# Side-chain edits in a minibinder against a DUF2808 domain-containing protein

The target is a DUF2808 domain-containing protein from Verrucomicrobiota.

Target sequence: MNFIHSLAHNLRLALCYAGLPRKSFFMRLPALLLALTLGSTSAFAGGIEVVRLLPEYMPAASFMRVSEYFNGKENTRGATILRTQPASREGFYFNLRTKSDTAIEVAWIELQIITPVSPEARTESFAISLPRGSHLTRFGLTGKDWPSPQARPVAWKIRLLSADGAELATQQSFLWSKPDASAPAPKKAE

Starting binder sequence: MSNEERGKMVAYNLRKFLREGNSTEEEVRALEREGERVIADPQEREEVRYIAGILRELARRRAAQ

Computed backbone of the complex, before any changes:
């Protein structure tokens, strides 16, 4: 249940920033639970679209641009780049293009991923701001967090979360599928 | 039950086999055959073949110990 522990951890941090623990008794555990409940019940999907998601291994050379030779700074060409190992550029990336109706100052990308060498799902969370309009975010398991250029994920799921934990968008590989609980399930002679 | 739901059940059970680490080659091949039968998308079938290959190799190694 790595997903549940990771989500709860991130939400506690967010509430510490937004909460008023010294100011009001209303901000104790009931307020935290209420915020989690409100965030988990949000069903609105409006305002953001996943235009494209491309999972792909990216070698360090793929991030090199001529301008970096002259100024020593990585040229992201306007993309947001998020790495589990900031000093290492090579890794397995999810290249996500979104289109947002509004700017979203505080959001989270939650990645759940299974690999052949790690059958338990690994959860990574990335803090992000999304501008209004189209935006490219590259996020990845880099350096020592990815075993080789030839390795592929077995399964993955990505959630884009609001500051309150509401699911703004989701994408998943086929192997992350789960049967629909509402679908008829012939147990015997159905 | 639709073939779409049957395909999701194949995916779910193969992922469960990987987590649990105790599937046999026979169990894996049965799910792989079902996936080939019910999954229409060739890319999704390739994902099933990928995890099934991993699971068969793991089962083979366990049987050799």
């Amino acid at each position: 249940m790595n997903f549940i522990h990771s989500l709860a951890h991130n939400l506690r941090l967010a509430l510490c920033y937004a909460g008023l623990p010294r100011k009001s008794f209303f901000m104790r555990l009931p307020a935290l639970l209420l915020a989690l409940t409100l965030g988990s019940t949000s069903a609105f999907a409006g305002g953001i679209e996943v235009v494209r998601l491309l999972p792909e291994y990216m070698p360090a050379a793929s991030f090199m641009r001529v301008s970096e030779y002259f100024n020593g700074k990585e040229n992201t060409r306007g993309a947001t780049i998020l790495r589990t190992q900031p000093a290492s550029r090579e890794g397995f990336y999810f290249n996500l293009r979104t289109k947002s109706d509004t700017a979203i100052e505080v959001a989270w990308i939650e990645l759940q991923i299974i690999t052949p060498v790690s059958p338990e799902a690994r959860t990574e969370s990335f803090a992000i701001s999304l501008p209004r309009g189209s935006h490219l975010t590259r996020f990845g398991l880099t350096g020592k967090d990815w075993p080789s250029p030839q390795a592929r994920p077995v399964a993955w799921k990505i959630r884009l979360l609001s500051a309150d934990g509401a699911e703004l968008a989701t994408q998943q590989s086929f192997l992350w599928s789960k049967p629909d609980a509402s679908a008829p399930a012939p147990k015997k002679a159905e | 039950m639709s073939n779409e739901e049957r395909g999701k059940m194949v995916a779910y059970n193969l992922r469960k086999f990987l987590r649990e680490g105790n599937s046999t080659e026979e169990e894996v091949r049965a799910l792989e055959r079902e996936g080939e039968r019910v999954i229409a998308d060739p890319q999704e079938r390739e994902e099933v073949r990928y995890i099934a290959g991993i699971l068969r190799e793991l089962a083979r190694r366990r049987a050799a110990q």

All structures and effects described here are computed predictions, and none has been confirmed by experiment.

## 1. L18->A

Here L18->A is examined, and predicted binding to the target is greatly diminished by it. In the starting design, which serves as the first template, L18 sits in the binder's first helix and rests against the target's P119 and V154. With alanine there, the model cannot place the binder reliably. A lone methyl group probably falls short of this nonpolar patch, leaving a gap where leucine provides cover. The template keeps L18.

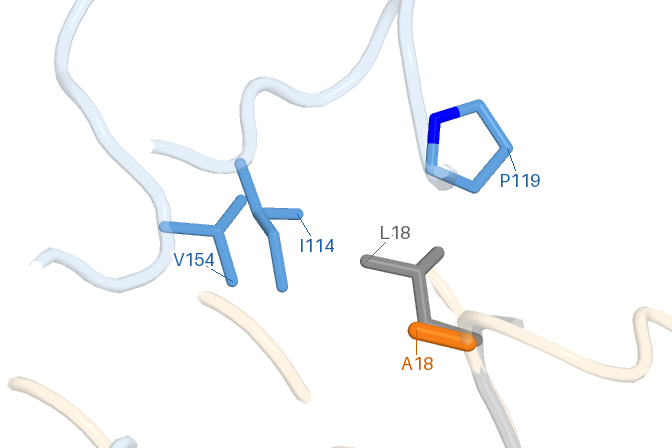
L18->A laid onto the earlier pose near target I114, P119 and V154, with the old side chain in gray, the new one in orange and target residues in blue. Here and below, any dashes link polar atoms that lie close in one sampled model; a bond that most other predictions lack is treated as absent in the text.

## 2. M9->R

The predicted effect of M9->R on binding is favorable. Position 9, also in the first helix, lies against the target's P179 with either side chain. The differences appear elsewhere: binder E5 reaches P179, and binder E47 gains contact with target F174 and a hydrogen bond to the backbone of L175. Binder K8 and Y12 lose touch with target K178, and binder R15 gives up its hydrogen bond to the W176 backbone.

Arginine may suit this site because its aliphatic stem can meet the proline while its charged tip stays hydrated, although the contacts do not single out a cause. The R9 variant becomes the template.

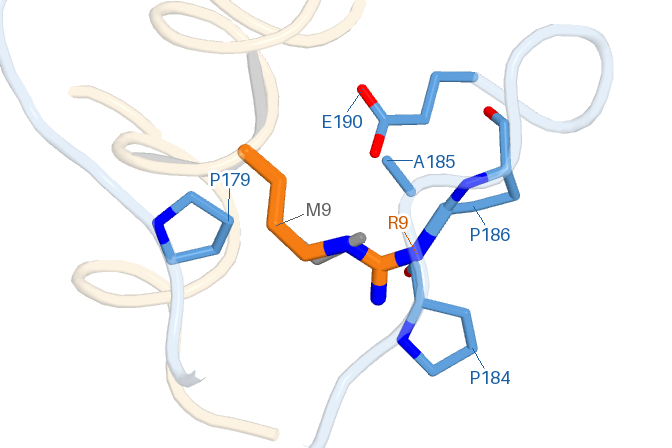
M9->R, with the old binder laid onto the new pose, near target P179, P184, A185, P186 and E190.

## 3. E27->W

If E27->W is engineered into this binder, the target is expected to find it a much looser partner. E27 belongs to the second helix and only grazes the target's K187, and the tryptophan variant yields no dependable binding geometry. Replacing a soluble, negative side chain with a large aromatic one could be unfavorable beside a lysine-rich stretch of the target, but so faint a contact hardly explains so large a drop. E27 stays.

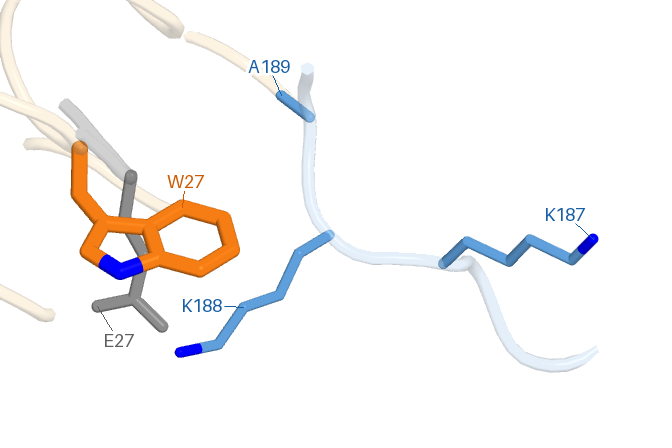
E27->W beside target K187, K188 and A189.

## 4. L18->I

L18->I sharply weakens predicted binding. Isoleucine still touches the target's P119 and V154, but the binder shifts. In the third helix, binder E47 loses its side-chain contact with target F174 and its hydrogen bond to the L175 backbone, and binder Y50 leaves target V154.

Isoleucine matches leucine in size but branches at the beta carbon, closer to the helix backbone. Together with the alanine result, this suggests that the site depends on leucine's particular reach and shape, and that hydrophobicity alone is insufficient. The template is unchanged.

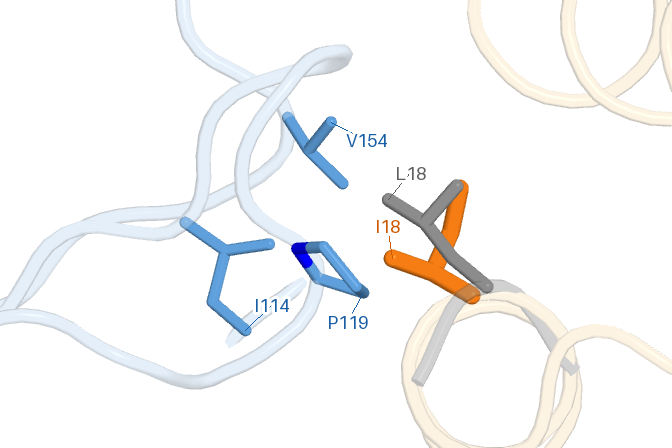
L18->I, with the old binder laid onto the new pose, near target I114, P119 and V154.

## 5. G7->W

Swapped into the template, G7->W severely impairs modelled binding to the target. G7, in the first helix, lies at the fringe of the target's F174, and with tryptophan in its place no credible complex emerges. Glycine has no side chain, so it may leave the room needed for the helix to approach the phenylalanine ring. An indole would plausibly crowd that space. G7 is retained.

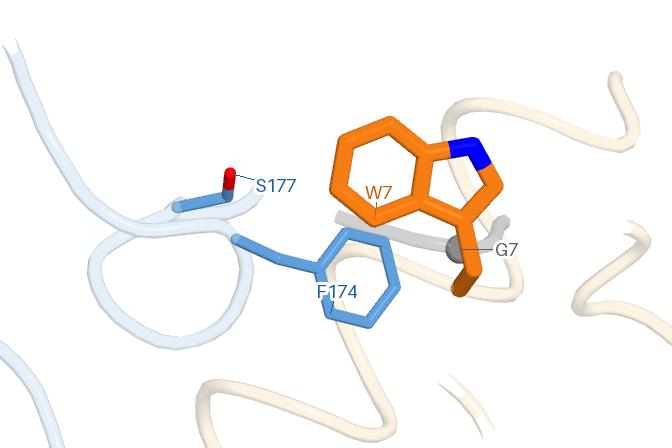
G7->W beside target F174 and S177.

## 6. A30->M + Y50->W

Here A30->M + Y50->W is examined, and predicted binding is essentially unaffected by it. Position 30, in the second helix, makes no consistent contact with the target as either residue. Y50, in the third helix, lies against target R152 and V154 and hydrogen-bonds to the R152 backbone. W50 loses that bond but spreads over target P116, R152, P153 and V154.

The binder moves as well. Its R15 regains the bond to the target's W176 backbone and its L18 reaches P116, while its E47 loses contact with F174 and the backbone bonds to F174 and L175. Broader aromatic coverage may offset the lost polar contacts, though the two edits cannot be judged separately. Neither is carried forward.

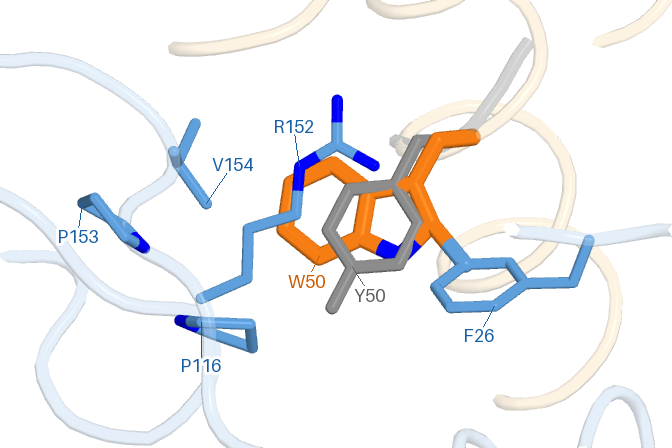
Y50->W, with the old binder laid onto the new pose, near target F26, P116, R152, P153 and V154.

## 7. R9->K

The predicted effect of R9->K on binding is neutral. Lysine meets the target's P179 just as arginine does. Both offer an aliphatic stem ending in a positive charge, so the earlier gain over methionine probably reflects this shared character and does not require arginine's guanidinium group. The template keeps R9.

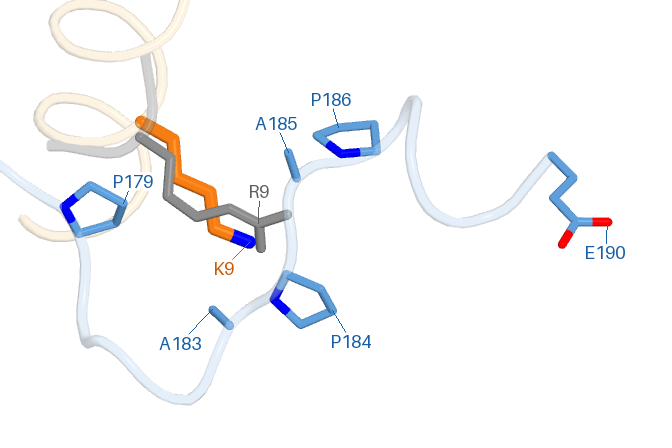
R9->K near target P179, A183, P184, A185, P186 and E190.

## 8. A11->V

If A11->V is engineered into this binder, the target is predicted to find it a far looser partner. A11, one helical turn beyond G7, nestles against the target's F174 and L175. With valine, the predicted placement of the binder becomes uncertain. The added methyl groups probably overfill a close fit, and beta-branched residues are also less comfortable in helices than alanine. A11 remains.

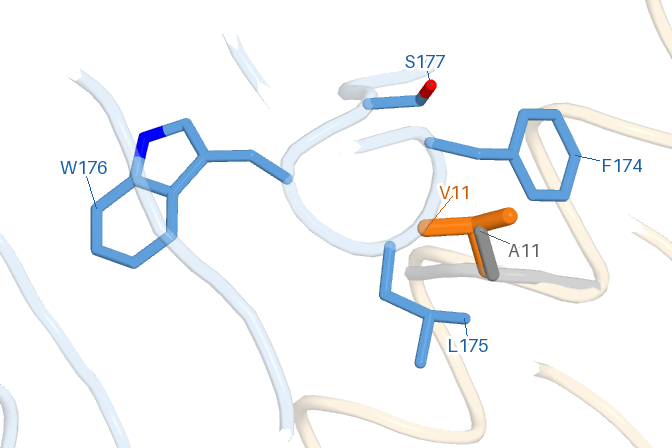
A11->V laid onto the earlier pose near target F174, L175, W176 and S177.

## 9. A30->E + I51->L

A30->E + I51->L improves predicted binding. Position 30 still has no lasting contact with the target, while position 51, in the third helix, touches target V154 and L175 both before and after the change.

Leucine may settle more easily between these aliphatic partners, and it favors a helix more than isoleucine does. Glutamate could instead help indirectly, through the binder's surface charge or pairing with nearby arginines in its own helix. The contacts do not distinguish these possibilities, so the gain belongs to the pair. Both edits join R9 in the template.

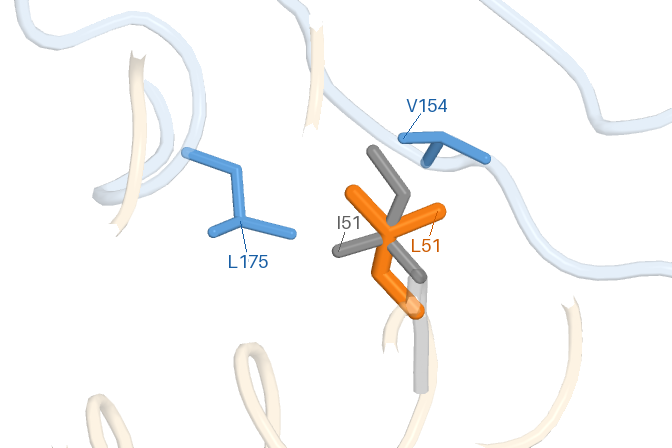
I51->L beside target V154 and L175.

## 10. E47->V

Swapped into the template, E47->V greatly impairs predicted binding to the target. E47 extends from the third helix to lie against target F174 and L175 and forms hydrogen bonds to the backbone of both. V47 keeps only a nonpolar contact with L175. Valine offers nothing to the polar groups on this part of the target, so the loss of the carboxylate is a likely cause, perhaps compounded by beta branching within a helix. E47 is kept.

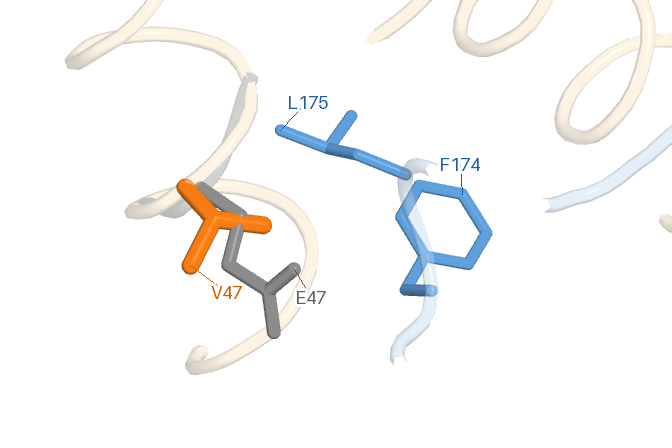
E47->V, with the old binder laid onto the new pose, beside target F174 and L175.

## 11. E47->D

Here E47->D is examined, and modelled binding is left about the same. The shorter aspartate also loses the backbone hydrogen bonds and the F174 contact, but it stays against target L175 and forms a salt bridge with target R152. Binder E46 loses its own salt bridge to that arginine, binder V48 leaves target F174, and binder Y12 regains target K178.

The contrast with valine suggests that position 47 benefits from an acidic group with a polar partner, which can be either the target's backbone or R152. The template retains E47.

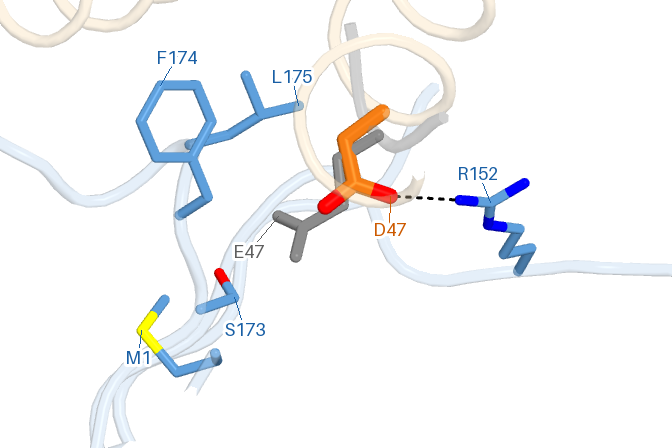
E47->D near target M1, R152, S173, F174 and L175.

## 12. K8->W

The predicted effect of K8->W on binding is favorable. In the template, K8 in the first helix touches only the target's S177, whereas W8 lies across F174, S177, K178 and P179. The binder shifts, and its E5 loses contact with target P179 and D180, including a hydrogen bond to the D180 backbone.

The broad indole ring probably covers this loop better than a flexible lysine, since phenylalanine, proline and the stem of a lysine all make good partners for an aromatic face. Parting E5 from the like-charged D180 may also offset the lost bond. Tryptophan thus fares very differently at adjacent positions 7 and 8, which point in different directions around the helix. W8 enters the template.

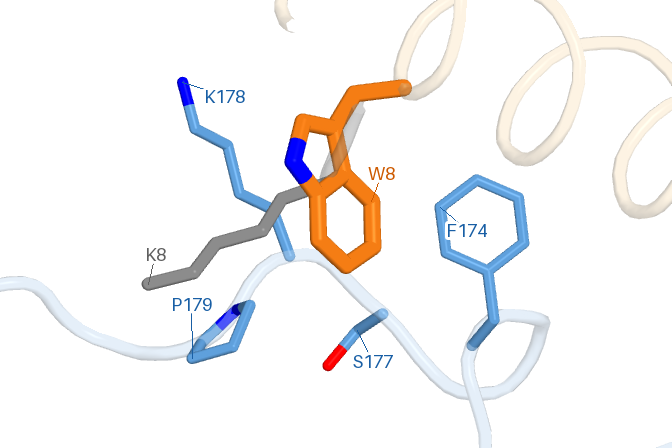
K8->W beside target F174, S177, K178 and P179.

## 13. I39->F + I54->L

If I39->F + I54->L is engineered into this binder, the target is expected to find it a much looser partner. I39, in the loop before the third helix, contacts the target's F174, and I54, within that helix, contacts P116. The double variant cannot be positioned with any certainty. Phenylalanine may crowd the space around F174, or leucine may fit P116 less well, but neither edit is tested alone. Both isoleucines stay.

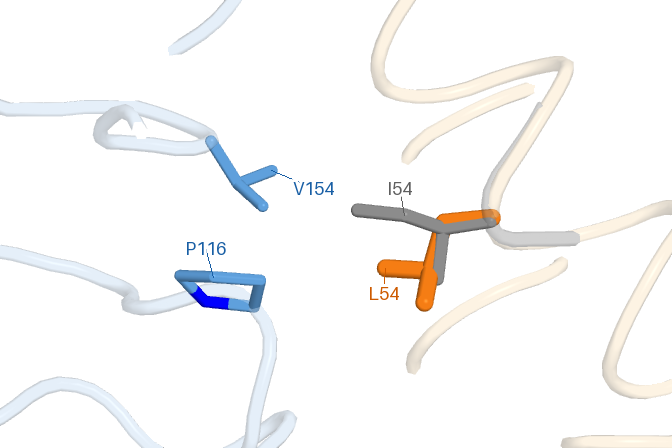
I54->L laid onto the earlier pose near target P116 and V154.

## 14. G7->V

G7->V strongly weakens predicted binding. Valine makes a definite contact with the target's F174 where glycine only brushes it. The binder is displaced, however, and its E47 loses contact with F174 along with the hydrogen bonds to the F174 and L175 backbone.

Those E47 contacts also disappear in round 6 at no net cost, so their loss may not be the whole explanation. The results for valine and tryptophan together suggest that bulk at position 7 keeps F174 from seating properly. The template keeps G7.

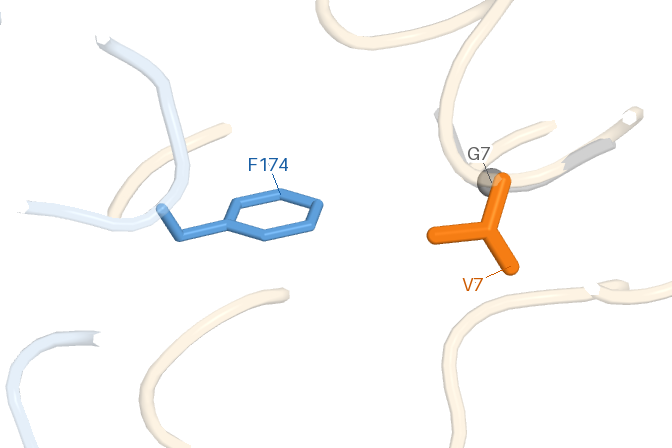
G7->V, with the old binder laid onto the new pose, beside target F174.

## 15. E46->R

Swapped into the template, E46->R does not appreciably alter predicted binding to the target. E46, in the third helix, forms a salt bridge with target R152 in the starting design, but it has no persistent partner in the current template, and neither does R46. The binder shifts and its E47 loses side-chain contact with target F174. Tolerance of a charge reversal suggests that position 46 now contributes little. The edit is not adopted.

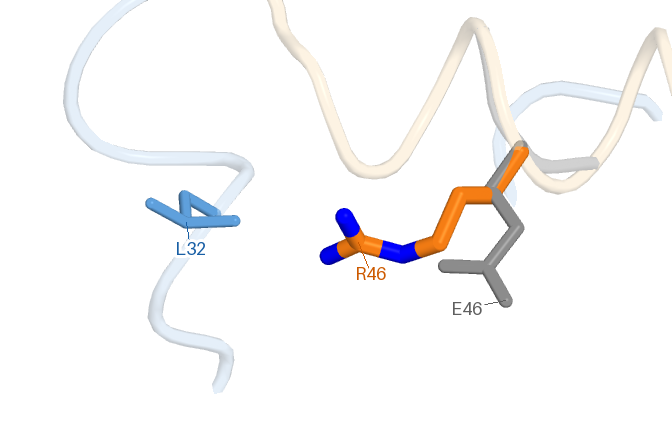
E46->R, with the old binder laid onto the new pose, near target L32.

## The resulting design

The best design is the template from round 12, which carries K8->W + M9->R + A30->E + I51->L. Its interface is modelled with confidence, and its predicted binding is far better than that of the starting design.

Final binder sequence: MSNEERGWRVAYNLRKFLREGNSTEEEVRELEREGERVIADPQEREEVRYLAGILRELARRRAAQ

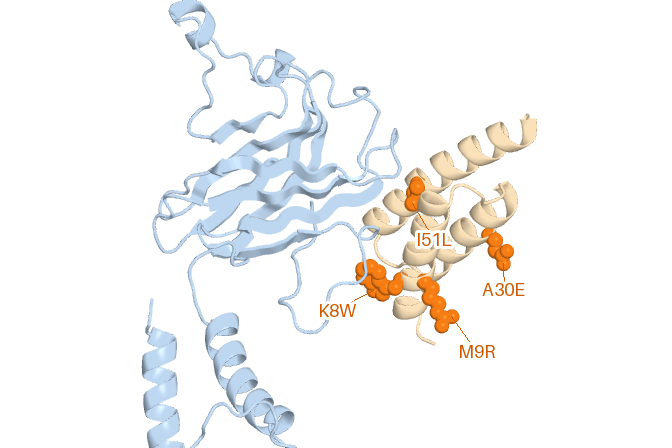
The whole final complex, with the target in pale blue, the binder in pale orange and the side chains that differ from the start as orange spheres.

## What the target wants from a binder

The predictions favor a binder that closely surrounds the target's F174 and follows the loop onward to P179. Binder W8, A11, I39, E44, E47 and V48 all meet F174. Position 8 benefits from a broad aromatic side chain, while positions 7 and 11 do best as glycine and alanine. At position 9, arginine is favored over methionine, and lysine serves about as well.

Polar contacts accompany this packing. Binder R15 lies against target I114 and L175 and bonds to the L175 and W176 backbone, although no substitution tests it. Position 47 favors an acidic residue, with glutamate reaching the target's backbone or aspartate pairing with R152. Binder Y50 also engages R152, and tryptophan is tolerated there in combination with A30->M.

The neighboring nonpolar surface is covered by binder L18 at target P119, L51 at V154 and L175, and I54 at P116. Leucine is clearly preferred at position 18, whereas support for L51 comes only together with E30.

The predictions argue against bulk at positions 7 and 11, alanine or isoleucine at 18, tryptophan at 27, valine at 47, and the I39->F + I54->L pair. Added size appears to help where a side chain can lie along the target's loop, and to hurt where the binder already fits closely around F174.